How does a binder hold a helical surface where charged side chains lie right beside greasy ones? Covering the hydrophobic patches risks burying a charge without a partner. That was the problem posed by our target, an HTH merR-type domain-containing protein from Bacilli, and the binder was a nanobody. Every structure and outcome here was computed, and nothing was measured.

The target sequence: MNIKKVSELSGVSADTIRYYEKIGLIPPVKRNKNGVREFDDDDLKWITFTRQMRNAGLSIDGLSHYLALFEEGRGTVPERKQLLAEQIAVLREKISDMTEAVERLEYKLEHYDEHVLPAEERLRQRKANLVNQTL

The starting nanobody: QVQLVESGGGLVRPGGSLRLSCAASGSISSQDIMGWYRQAPGKQRELVARISGGGVTDYADSVKGRFTISRDNAKNAVYLQMNSLKPEDTAVYYCNAQLFIIFLDEYWGQGTQVTVSS

Predicted structure:
Amino acid sequence: MNIKKVSELSGVSADTIRYYEKIGLIPPVKRNKNGVREFDDDDLKWITFTRQMRNAGLSIDGLSHYLALFEEGRGTVPERKQLLAEQIAVLREKISDMTEAVERLEYKLEHYDEHVLPAEERLRQRKANLVNQTL
Amino acid sequence: QVQLVESGGGLVRPGGSLRLSCAASGSISSQDIMGWYRQAPGKQRELVARISGGGVTDYADSVKGRFTISRDNAKNAVYLQMNSLKPEDTAVYYCNAQLFIIFLDEYWGQGTQVTVSS
């Protein structure tokens, strides 16, 4: 596959794919006899994995560490598993926070005029009172 | 866990048509890539067609213009319309899914036989 096809399939821009290769976030891509990048199925899997882990909030350093461990071979499987487990814990915490945010917004939408608006007005009055208090 | 179940294989005359279906059970994201591979006797498994959740397609040169892949994300299903079938298309056709959270691991169906002969 050329870079245009792999970009379309993965949803990662060609410039981003080149950047990821340059900084070691994906493995080096083979070049054909004309010096043009020639992507295989494993390259597509790597690009897709990298995009998804970046979207999940895994840092560039974390992904670079994962790739370096992978290239060292099977002896690093425990460390690679630990990196993924740590990111899973981070994502689970974010999911909990987002679930709470959705529930709060649903409540505000459903009860805006009868409950939320009066609470907002009390908050504005409290802030005005706090500004006047110097104790 | 994901399970892939293929259907629609069979015996067909040269020039005929078949439609393969693959239903996924379990968690499949609209970001996952699904596709069809085939293996003829004595040959290695080869890509036939694949499709992203966004509808981007990729075809083997040998099937371009004759085969069409499509996807229904709501049903977690992928389809392969095979037209103008040739004896060279005779193979076991495997459904494949590449999950975004399972690096280097792929899910494969058990395969469905397609036989093109007179």

Numbering runs sequentially along each chain, without an antibody scheme. At the start, the binder's CDR2 lay against target K5, E8 and L9, with binder R50 forming a salt bridge to target D41. CDR3 reached target K45, W46, F49 and Q52. All mutations were in the binder, and each trial was built on and compared with the best design so far, the reference.

## Trial 1

With S52T, L104V and E106D swapped in, the nanobody became a stronger predicted binder and the new reference. In CDR2, threonine's extra methyl group seemed to turn a glancing contact with target L9 into real packing. In CDR3, D106 kept the salt bridge to target K45, while V104, like the leucine, only grazed that lysine. Binder F100 gained target T48, though binder I33 and Q98 lost packing. No single mutation could take the credit.

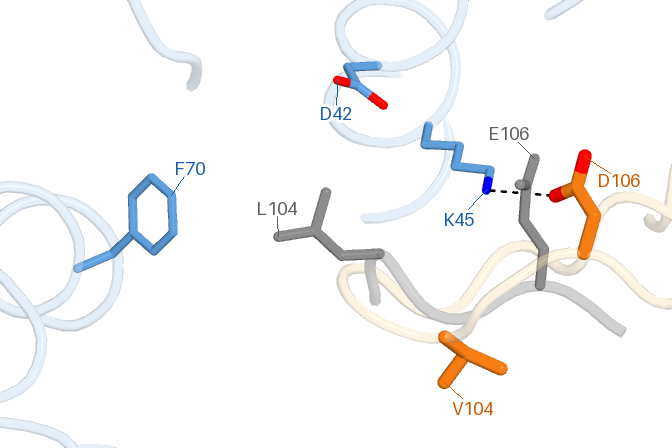
E106D and L104V near target D42, K45 and F70, with old side chains gray, new ones orange and target residues blue. Each close-up shows one of several predicted models, with close polar atoms joined by dashes; the text goes by what most predictions agree on, which may be fewer bonds.

## Trial 2

According to the model, F103Y left binding essentially unaffected, and the reference stayed. In that reference, this CDR3 phenylalanine rested against target W46 and F70. Tyrosine kept only F70, at no apparent cost.

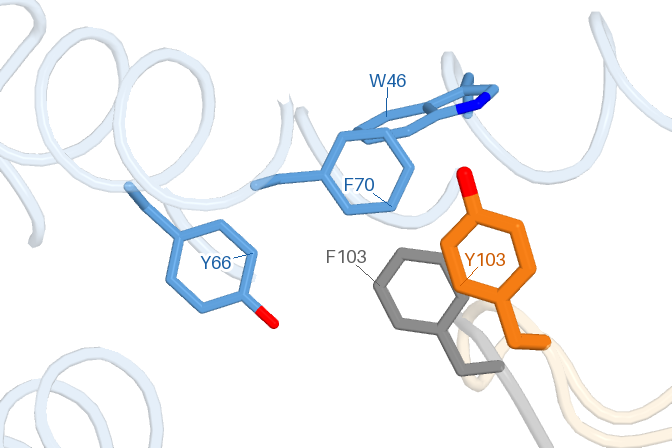
F103Y with target W46, Y66 and F70.

## Trial 3

The predicted effect of F103M on target engagement was negligible, so F103 remained. Methionine lost W46 and merely brushed F70, suggesting that this aromatic packing contributed little at that stage.

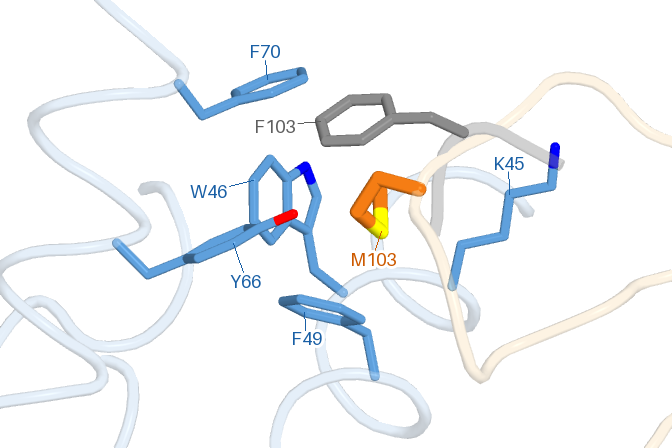
F103M with target K45, W46, F49, Y66 and F70.

## Trial 4

If tested, R50N would be expected to fall far behind the reference. Arginine had paired with target D41; with the short, neutral asparagine, the model could not place the binder reliably. This lone mutation pointed to the salt bridge as an anchor.

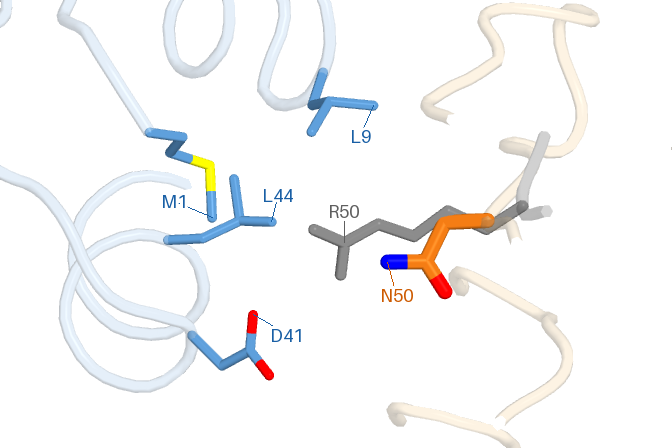
R50N with target M1, L9, D41 and L44.

## Trial 5

Swapping in Q31T and R50Y gave a far weaker predicted binder, with no trustworthy pose. Q31, in CDR1, had only skimmed target R51 and Q52. The likelier cause was losing R50 again, since tyrosine offers D41 no positive charge either.

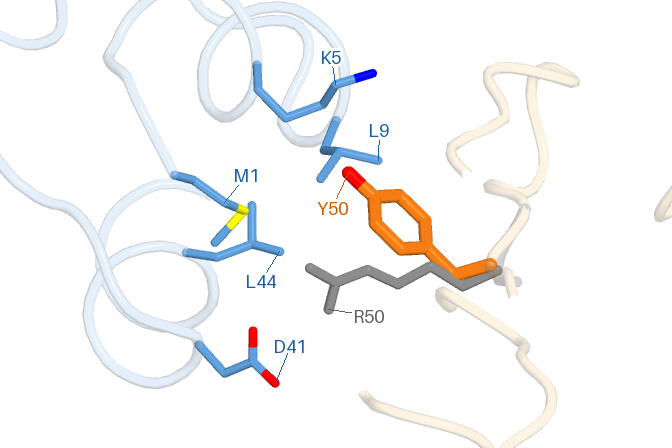
R50Y, laid onto the earlier design's pose, with target M1, K5, L9, D41 and L44.

## Trial 6

In the model, Q31E with F100M increased binding, and both were carried forward. Where glutamine had hardly engaged, glutamate formed a salt bridge with target R51 and a hydrogen bond to target Q52. M100 kept target T48 and traded Q52 for K45. Binder Q98 and V104 also gained hydrogen bonds, to target D41 and K45 respectively. The new charge pair was an appealing explanation, but it was never isolated.

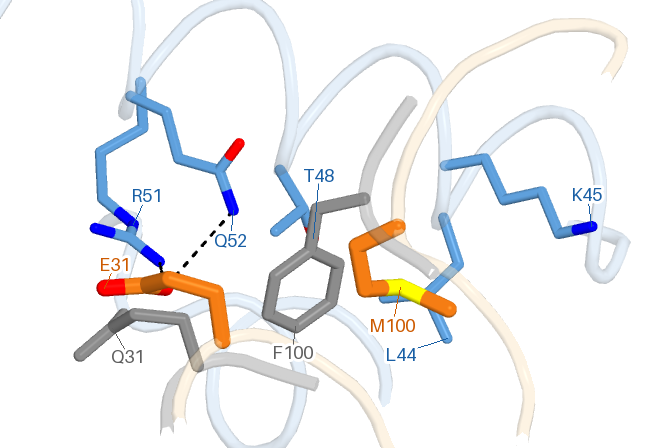
F100M and Q31E with target L44, K45, T48, R51 and Q52.

## Trial 7

With V56A, F103Q and D106I, predicted engagement dropped sharply, and no reliable pose emerged. V56 had covered target E8 and L9, F103 had met W46 and F70, and D106 had paired with K45. Shrinking the first, making the second polar and neutralizing the third may have removed too much at once.

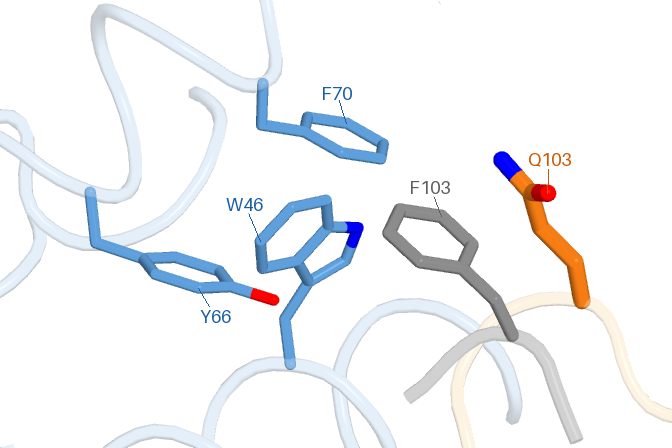
F103Q with target W46, Y66 and F70.

## Trial 8

Q98M, L99V, I101R and V104G together were predicted to come out ahead, and became the reference. M98 exchanged a hydrogen bond to target D41 for packing against D41 and K45, plausibly using the lysine's hydrocarbon stem. G104 kept the backbone hydrogen bond to K45, which needs no side chain. Positions 99 and 101 stayed marginal. Elsewhere, binder F103 reached target F49 and binder D58 regained L9, while binder M100 and I102 lost some packing. The gain belonged to the set.

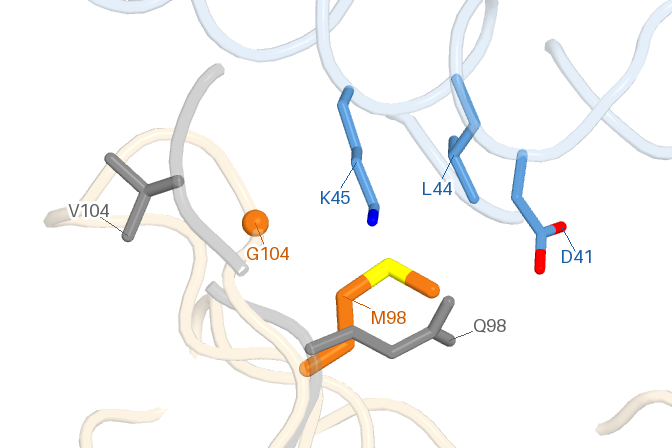
Q98M and V104G with target D41, L44 and K45.

## Trial 9

Putting in M98Q, M100F, R101I and G104L left a much weaker predicted binder. All four restored starting residues. Q98 kept target K45 but lost D41, F100 shifted from T48 to Q52, and I101 made no lasting contact. L104 met target F70 but gave up the backbone bond to K45. The loop apparently sat less well along this helix.

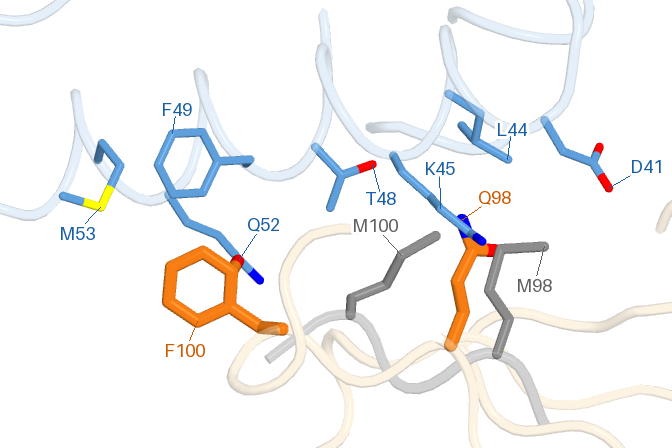
M100F and M98Q with target D41, L44, K45, T48, F49 and Q52.

## Trial 10

According to the model, D58F, F103L and G104P greatly decreased binding, leaving the pose uncertain. D58 had lain against target K5 and L9, and F103 against W46 and F49. Proline lacks an amide hydrogen and restricts the backbone, so it might have disrupted G104's bond to K45, though any of the three could have contributed.

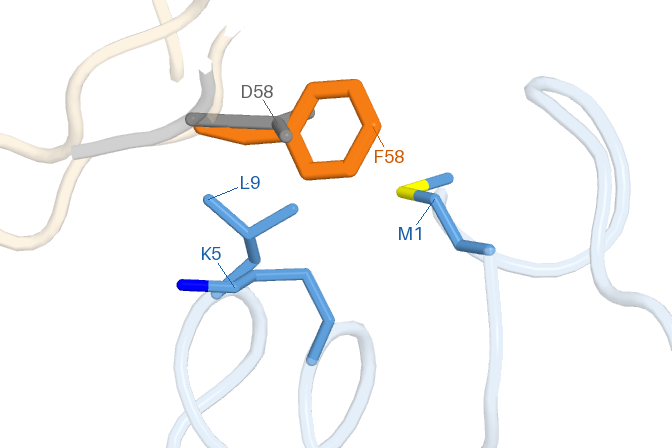
D58F with target M1, K5 and L9.

## Trial 11

The computed effect of D106S was to leave engagement about level, so D106 stayed. Yet serine lost the salt bridge to target K45, and binder G104's backbone bond went too. These interactions were apparently dispensable here, perhaps because an exposed lysine is well served by water.

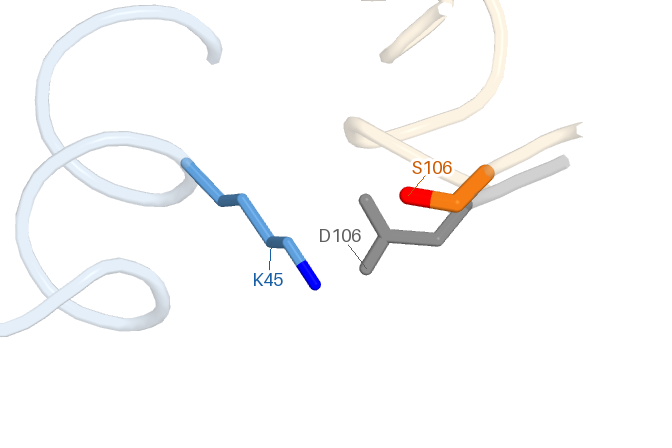
D106S with target K45.

## Trial 12

A variant with I33G, D58E and G104N would be expected to finish far behind; it had no dependable pose. I33, in CDR1, had only grazed target L44. Glutamate kept D58's charge but lengthened the side chain beside target K5 and L9, and asparagine reduced backbone freedom at 104, near K45. Their effects could not be separated.

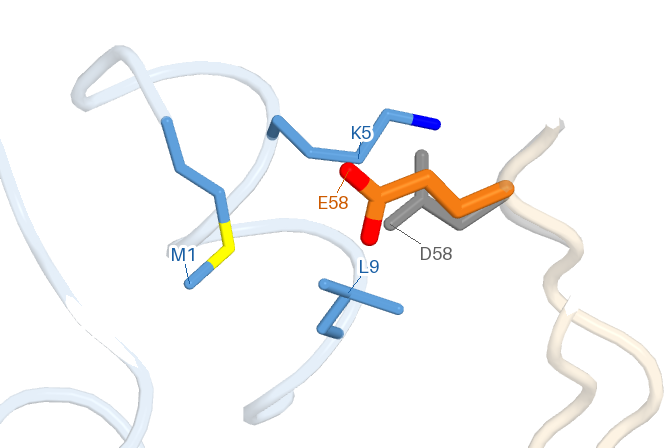
D58E with target M1, K5 and L9.

## Trial 13

With M100T swapped in, the binder ended up weaker in the prediction. Threonine still contacted target T48 and added a hydrogen bond to Q52, while binder M98 gained target L44. The contacts did not explain the loss, though methionine's longer, flexible chain may have filled the space better.

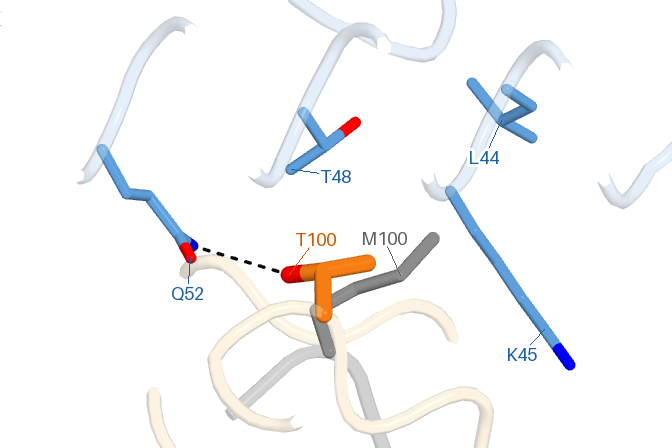
M100T with target L44, K45, T48 and Q52.

## Trial 14

The model had T52N, D58N and D106S reducing binding greatly. N52 replaced packing against target L9 with a hydrogen bond to its backbone. N58 kept K5 but lost L9, and S106 again released K45. Since D106S alone had been tolerated, suspicion fell on the CDR2 pair and its poorer coverage of L9.

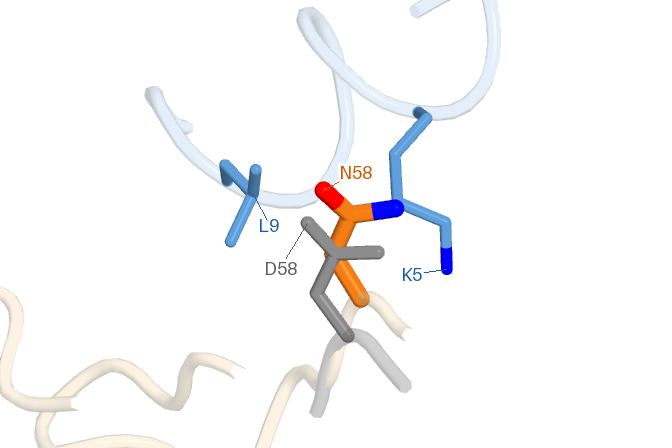
D58N with target K5 and L9.

## Trial 15

Predicted engagement improved with I102G, which joined the reference. Neither isoleucine nor glycine held a persistent target contact at this CDR3 position, so direct contacts offered no explanation. Glycine may have let the loop bend more comfortably.

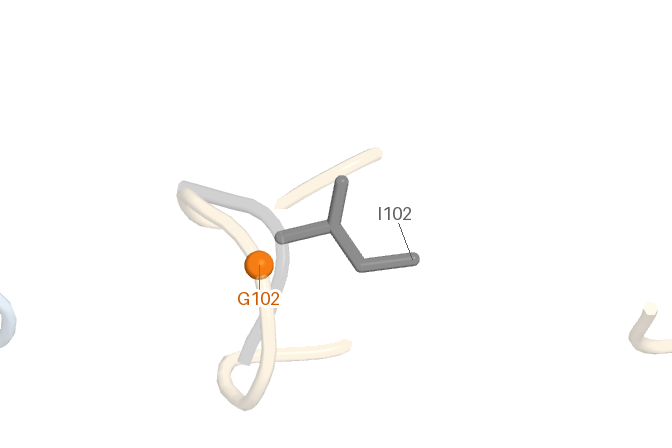
I102G, with no target residue close enough to be drawn.

## Trial 16

If tested, I33L, T52I and F103W should trail the reference by a wide margin, the model indicated. L33 pressed more closely against target L9 and L44, and I52 still met L9. W103 kept W46 and F49 but lost K45. The contacts hardly explained so large a fall, though the bulkier residues may have strained the fit.

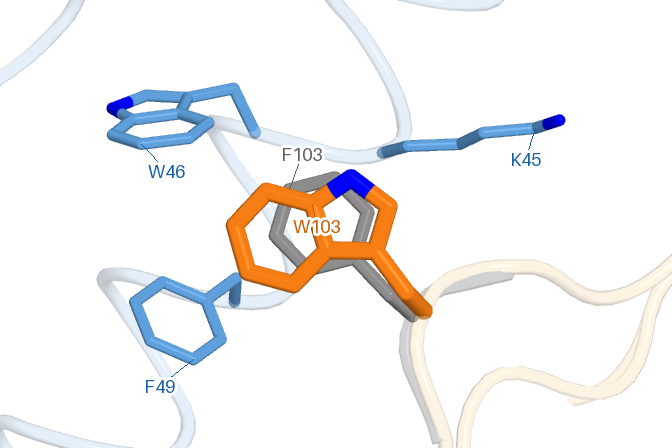
F103W with target K45, W46 and F49.

## Trial 17

Swapping in R101H and F103Y produced a far weaker predicted binder. Histidine, like arginine, only skimmed target Q52, but Y103 lost phenylalanine's hold on K45, W46 and F49. F103Y had been neutral earlier, so either the altered loop had made this position more demanding or R101H did the harm.

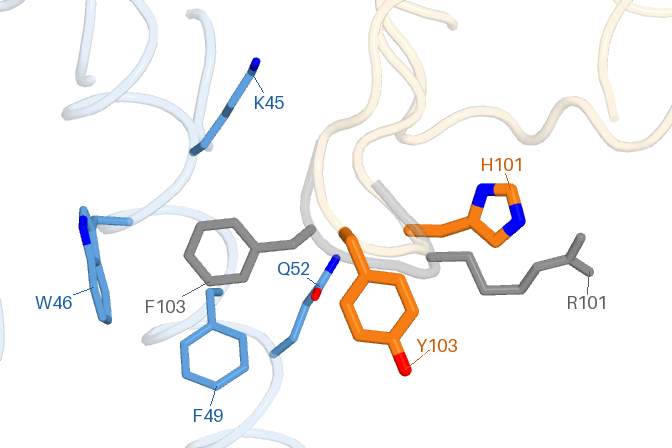
F103Y and R101H with target K45, W46, F49 and Q52.

## What the target wanted

The best design came from trial 15 and included the mutations carried forward from trials 1, 6 and 8. It was predicted to bind far better than the start, with a confidently modelled interface.

Its sequence: QVQLVESGGGLVRPGGSLRLSCAASGSISSEDIMGWYRQAPGKQRELVARITGGGVTDYADSVKGRFTISRDNAKNAVYLQMNSLKPEDTAVYYCNAMVMRGFGDDYWGQGTQVTVSS

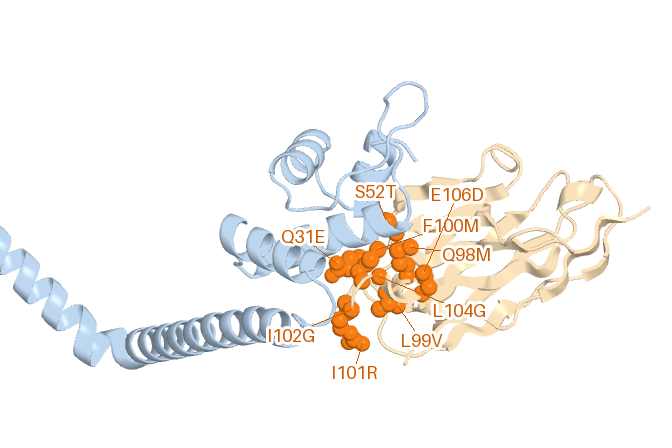
The final complex, with the target pale blue, the binder pale orange and side chains that differ from the start as orange spheres.

The predictions favored arginine at binder position 50, facing target D41, and, with less direct evidence, glutamate at 31, facing target R51 and Q52. Binder D106's salt bridge to K45 appeared optional. Around target K5, E8 and L9, they favored the compact CDR2 side chains T52, V56 and D58, with T57's backbone bonding to K5.

In CDR3, the favored arrangement was flexible methionines at 98 and 100 along target D41, K45 and T48, phenylalanine at 103 against K45, W46 and F49, and glycines at 102 and 104.

The clearest things to avoid were replacing R50 and shortening M100 to threonine. Changes at 58, and late replacements of F103 or G104, also fared badly, though always alongside other mutations. An added hydrogen bond or extra hydrophobic bulk was no guarantee of better predicted binding.